Q: What is the target?

A: It is 6,7-dimethyl-8-ribityllumazine synthase, an enzyme of riboflavin biosynthesis, from an Armatimonadota bacterium. All structures here are computed, and each effect reflects a prediction of interface quality rather than a measurement.

Q: Here is the target sequence: MSPKIEAVLNAEGFRLPIVASRWNEFVTNQLVEGAARALRMHGLQDPEVVWVPGTWEIPIVAHRLLEEGADGVVCVGCILQGATIHATQLSNAVAAALADLSLRMAKPITWGVLTCATQEEAIERAGMKMGNKGEEAALALVEVVCLRKGRTTHA

And the starting minibinder, 94 residues long: SDHLTDAQIDEIIDAIRREMGDKYNPDEEAKMRAELRKALLVPPDNGDPDIQNFIAVFDFKDKDGNTYVALVAIRVDRKTGKILLLDIDITRLR

Structure prediction before any mutation:
């Protein structure tokens, strides 16, 4: 029988801003709504949302928020592969920068940025019934922050 | 073309030196230049072929041994090499 440490999913008292890329804003709005709802359901009264012009601007704003005392950051956005052959490179580079930043700052950053072939695919992944990547990323952030801060049980 | 030029790196290092002021440690400069040469090319969201973005994340020390994390975000005109935007954010750890 293996001991198990589980997070108590409670975001009350934490500052967990959402950083949202304005590119493909219709889809990103749905990701923001999913993330914000997940945070409210777990006790974070008024989720903070910071809009940035594009995916490239996410890391510098995330860095500033962590410096200013955020306990973690959830990043959302939407990149359509059909619009550029560089979508994967953009996504990978920004995600890598955020992972590096998260390690150096010792604070969690979660990734809810869609990279999809079409807008139709992106809409499906930003919907509540079909799953919402912003919601998933925010829930992951709550879990990791809770584990880090010792909001846990031993089952 | 997928990397920052030495001239662009010089401008970034100059900006870091100005921000650090008297705390700037020139012994760290070679390390910072090496990190900037590894800066990640970040294609623009709109796919504009005339724009290149780069991001670098690294740490460095001041003269007193305090550690800082730098995030450098830079946008460059691909044809001229001219810096269109330079954002540097430096955070002291501990």
């Amino acid at each position: 029988m293996s001991p198990k440490i589980e997070a108590v999913l409670n975001a009350e008292g934490f500052r967990l801003p959402i950083v949202a890329s304005r590119w493909n804003e219709f889809v990103t709005n749905q990701l923001v709504e999913g993330a914000a709802r997940a945070l409210r359901m777990h006790g974070l009264q008024d989720p903070e949302v910071v809009w940035v012009p594009g995916t490239w601007e996410i890391p510098i704003v995330a860095h500033r928020l962590l410096e200013e005392g955020a306990d973690g950051v959830v990043c959302v956005g939407c990149i359509l592969q059909g619009a550029t052959i560089h979508a994967t490179q953009l996504s990978n580079a920004v995600a890598a920068a955020l992972a590096d930043l998260s390690l150096r700052m010792a604070k969690p950053i979660t990734w809810g940025v869609l990279t999809c072939a079409t807008q139709e695919e992106a809409i499906e992944r930003a919907g509540m019934k079909m799953g919402n990547k912003g919601e998933e990323a925010a829930l992951a952030l709550v879990e990791v922050v809770c584990l880090r801060k010792g909001r846990t049980t031993h089952a | 073309s997928d990397h920052l030029t030495d001239a662009q790196i010089d401008e970034i290092i100059d900006a870091i030196r100005r921000e650090m002021g008297d705390k700037y440690n020139p012994d760290e400069e070679a390390k910072m230049r090496a990190e900037l040469r590894k800066a990640l090319l970040v294609p623009p969201d709109n796919g504009d072929p005339d724009i290149q973005n780069f991001i670098a994340v690294f740490d460095f020390k001041d003269k007193d041994g305090n550690t800082y994390v730098a995030l450098v975000a830079i946008r460059v005109d691909r044809k001229t090499g001219k810096i269109l935007l330079l954002d540097i954010d430096i955070t002291r750890l501990r």

Where do they meet?

A: The binder lays a four-stranded sheet across target helices carrying W56, I60, H63, A97 and R104. A binder loop reaches toward the target's W23, T55 and L90.

Q: What does L71T do in the binder's third strand?

A: It is expected to help. Leucine rests against the target's P59, I60, H63 and L101. Threonine keeps I60 and H63 and adds a hydrogen bond to H63, which plausibly outweighs the lost hydrophobic contact. The backbone of binder F54 also gains a hydrogen bond to target W56. This variant becomes the parent sequence.

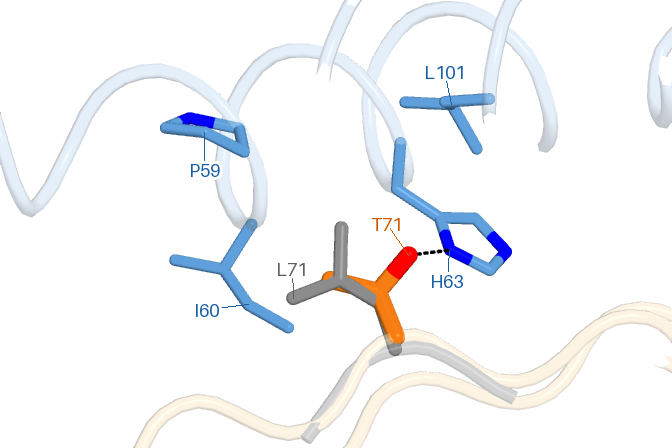
L71T beside target P59, I60, H63 and L101, with the old side chain gray, the new one orange and target residues blue. In every panel, a dashed line is a polar contact in that particular model; the text goes by what most predictions agree on, which may be fewer bonds.

Q: And F54L with T91M?

A: The pair is expected to hurt badly. Position 54, in the second strand, keeps its backbone bond to target W56. In the fourth strand, methionine still touches target H63, E67 and M105 but loses threonine's hydrogen bonds to H63 and E67. That may matter, though the changes are not separated.

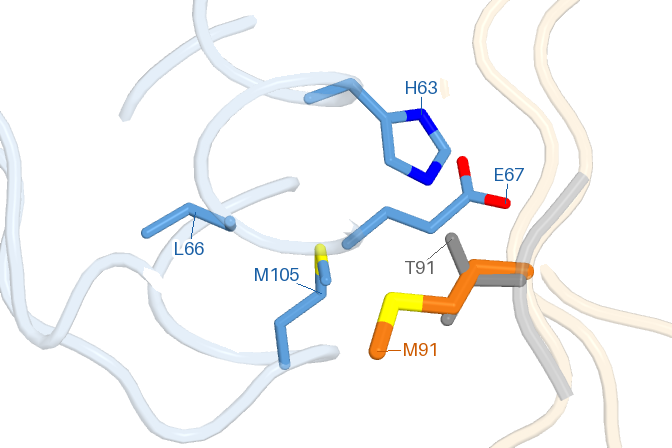
T91M with target H63, L66, E67 and M105.

Q: What about F58D with I74L?

A: Little difference is expected, so the parent sequence stays. Aspartate turns a glancing contact with target R104 into a salt bridge, while either residue at 74 only grazes target W56. Binder D59 already pairs with R104, so another acid may add little.

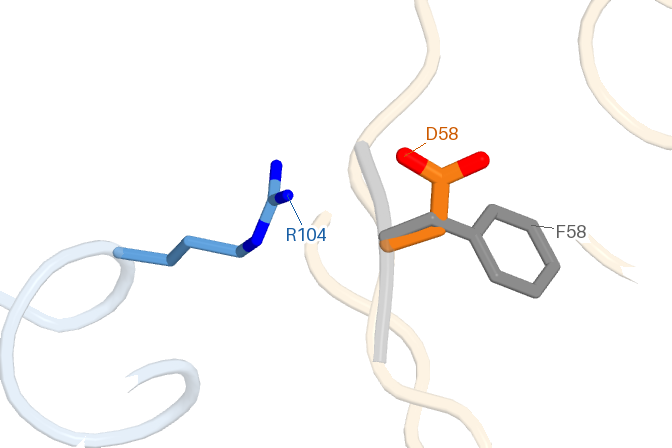
F58D beside target R104.

Q: How does P44I with L85F fare?

A: It is expected to hurt considerably. Loop position 44 still only brushes target T84, and strand position 85 still meets target W56. However, binder D45 loses its contact with target G54 and its hydrogen bonds to T55. Replacing the rigid proline or enlarging residue 85 could have shifted the loop.

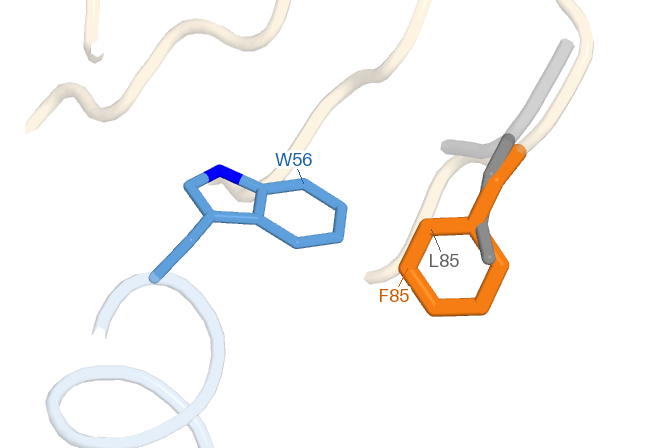
L85F against target W56.

Q: What happens with T91A alone?

A: That is expected to hurt. Alanine still touches target H63 and E67 and bonds to H63 through its backbone, but the E67 hydrogen bond and M105 contact disappear. Threonine's hydroxyl seems useful at this polar patch.

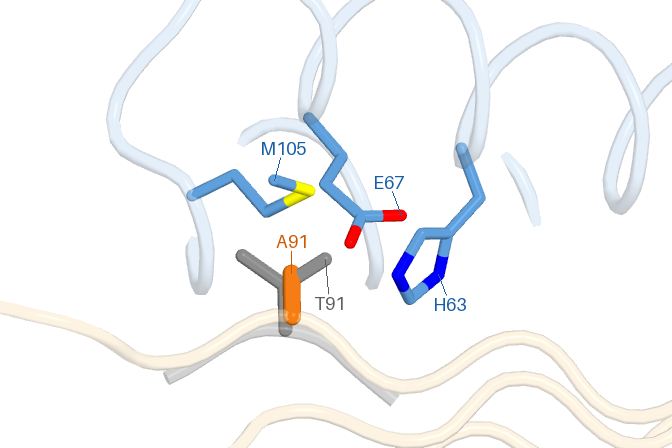
T91A near target H63, E67 and M105.

Q: And N53Y with D89L?

A: The pair is expected to be about neutral and is not kept. Tyrosine lies against target W56, as asparagine does. Leucine keeps aspartate's contacts with target I60, H63 and R64 while removing a negative charge near E67. Binder F54 loses its backbone bond to W56, so gains and losses may cancel.

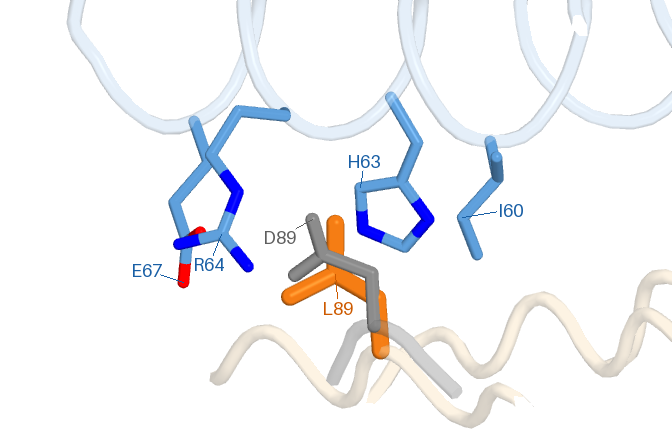
D89L among target I60, H63, R64 and E67.

Q: What do D45E and N46S do in the binder's loop?

A: Together they are expected to help. Glutamate retains the contacts with target W23, G54 and L90 and the hydrogen bonds to T55. It also touches T84 and bonds to it through the backbone. Serine stays against W23. The longer acid may seat the loop better, although neither change is tested alone. Both join the parent sequence.

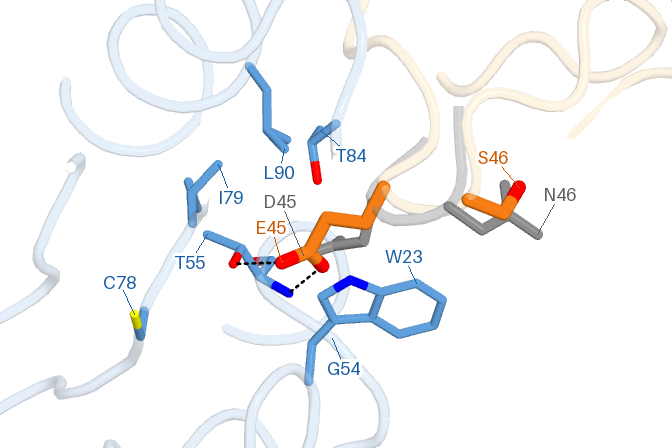
D45E and N46S with target W23, G54, T55, C78, I79, T84 and L90.

Q: What about I88M?

A: No real effect is expected, and isoleucine stays. Either side chain at this fourth-strand position only skims target I60, so it probably contributes little directly.

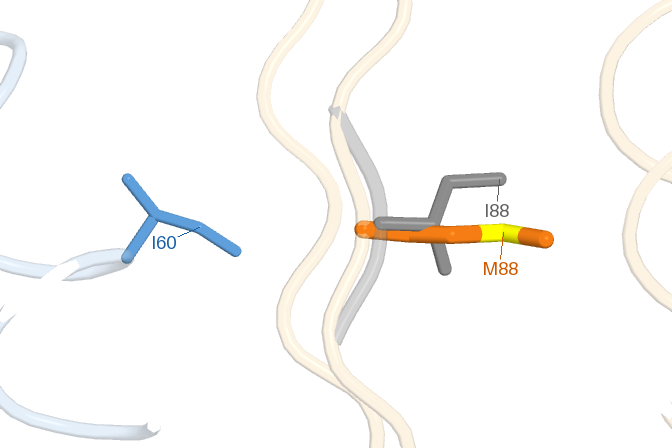
I88M near target I60.

Q: And V42A with T71R?

A: This combination is expected to hurt severely. The binder can no longer be placed reliably, so its new contacts are unknown. In the parent sequence, V42 in the first strand touches target W56 and L90, and T71 bonds to H63. Alanine could leave a gap, or arginine could crowd the helix.

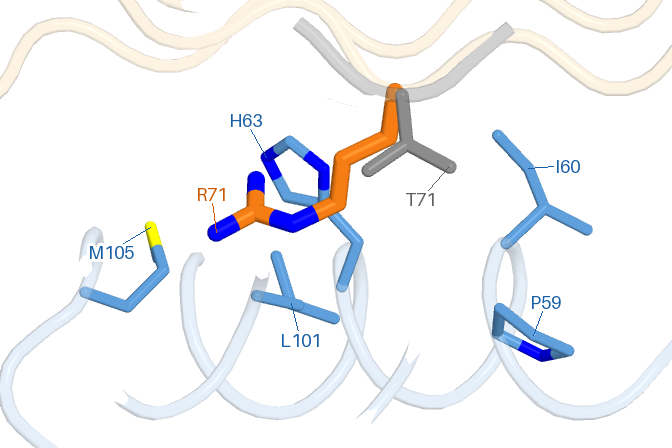
T71R, overlaid on the earlier pose, with target P59, I60, H63, L101 and M105.

Q: What does R75W do?

A: It is expected to hurt greatly, leaving the binder's position uncertain. Arginine, in the third strand, lies along target W56 and forms a salt bridge with E57. Tryptophan cannot supply that charge, and its rigid ring may fit poorly.

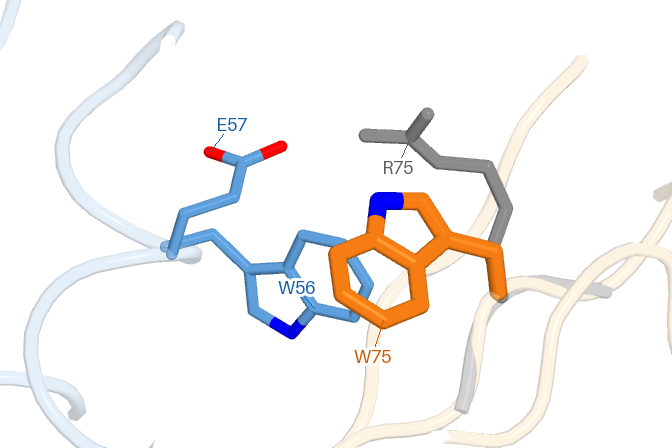
R75W, overlaid on the earlier pose, beside target W56 and E57.

Q: How about T71I?

A: Isoleucine is expected to hurt. It touches target P59 as well as I60 and H63, but cannot hydrogen-bond through its side chain. Binder D89 bonds to H63 instead and loses its bond to the R64 backbone, while binder E45 leaves target T84. Since threonine also outdoes leucine, its hydroxyl is the likely advantage.

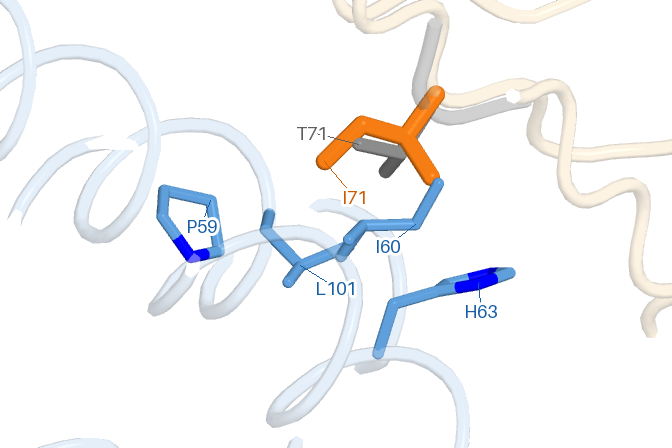
T71I with target P59, I60, H63 and L101.

Q: And N53T?

A: It is expected to hurt a great deal. Threonine still touches target W56, though binder E45 loses its contact and backbone bond with target T84. The contacts do not really explain so large an effect.

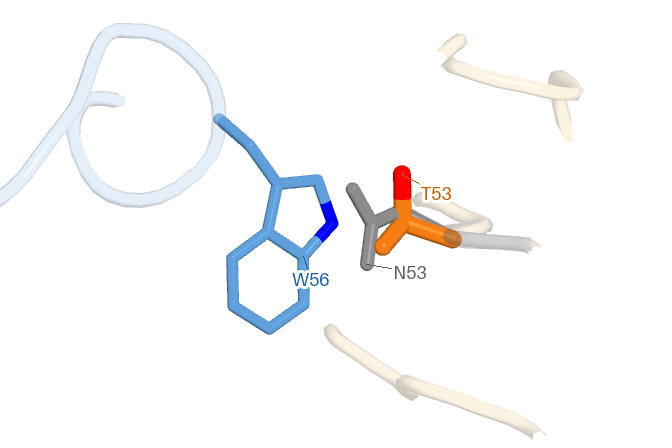
N53T against target W56.

Q: What about I55M with V57A, in the second strand?

A: These are expected to hurt heavily. Methionine keeps target P59 but trades A97 for W56. Valine covers target A97, D100 and L101, whereas alanine hardly reaches D100 and R104. Uncovering the hydrophobic patch at A97 and L101 is a likely cause, with either change possibly responsible.

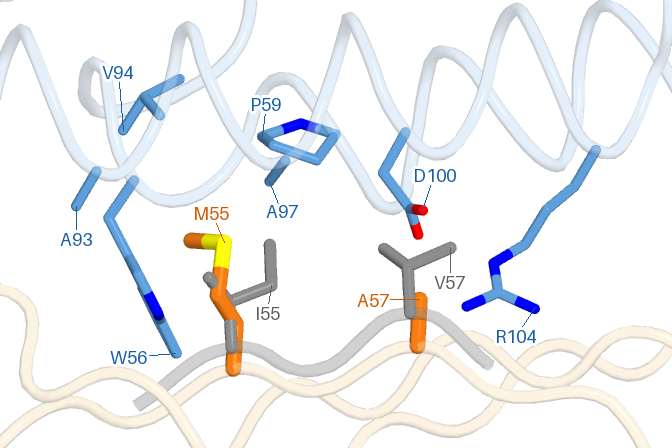
I55M and V57A with target W56, P59, A93, V94, A97, D100 and R104.

Q: How does P43K with R75M fare?

A: It is expected to hurt sharply, and no dependable binding arrangement emerges. In the parent sequence, the loop proline nestles against target H86, Q89 and L90. Lysine brings charge and flexibility there, while methionine removes the charge that pairs with target E57. The result echoes R75W, but P43K may contribute too.

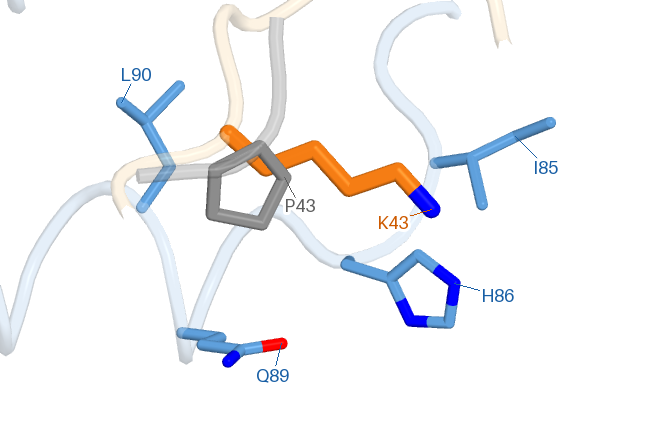
P43K, overlaid on the earlier pose, near target I85, H86, Q89 and L90.

Q: And F58Q?

A: It is expected to make little difference and is not adopted. Glutamine, like phenylalanine, is only at the fringe of target R104. Together with the aspartate variant, this suggests a tolerant position.

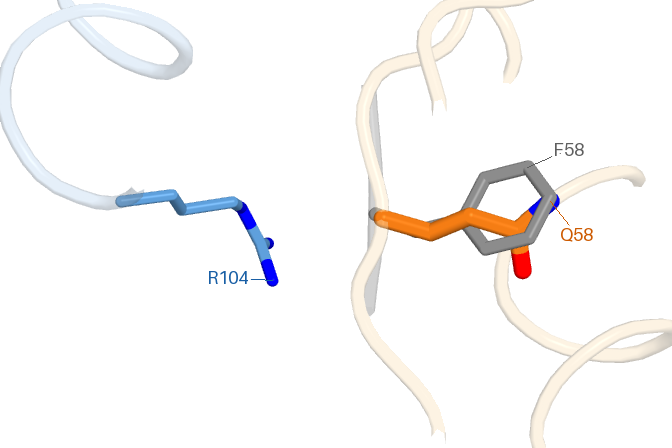
F58Q near target R104.

Q: Which design is best overall?

A: The one carrying L71T, D45E and N46S. Together they are expected to help greatly relative to the start, and the interface is predicted with confidence.

Its sequence is: SDHLTDAQIDEIIDAIRREMGDKYNPDEEAKMRAELRKALLVPPESGDPDIQNFIAVFDFKDKDGNTYVATVAIRVDRKTGKILLLDIDITRLR

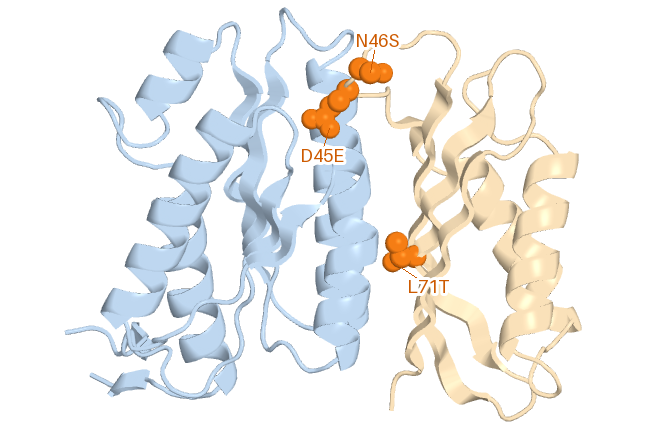
The final complex, with the target pale blue, the binder pale orange and the changed side chains as orange spheres.

Q: What does this target want from a binder?

A: The predictions favor small hydroxyl side chains at binder positions 71 and 91, bonding to target H63 and, from 91, E67. They favor arginine at 75 beside target W56 and E57, and glutamate at 45 with serine at 46, holding the loop against target W23, T55 and T84.

They also support keeping binder V42, P43, I55 and V57 over the target's hydrophobic surface, though that evidence comes from paired changes. Binder positions 58 and 88 look forgiving. The things to avoid are purely hydrophobic side chains at 71 or 91, losing the charge at 75, threonine at 53, and changes that pull the loop away from target T55.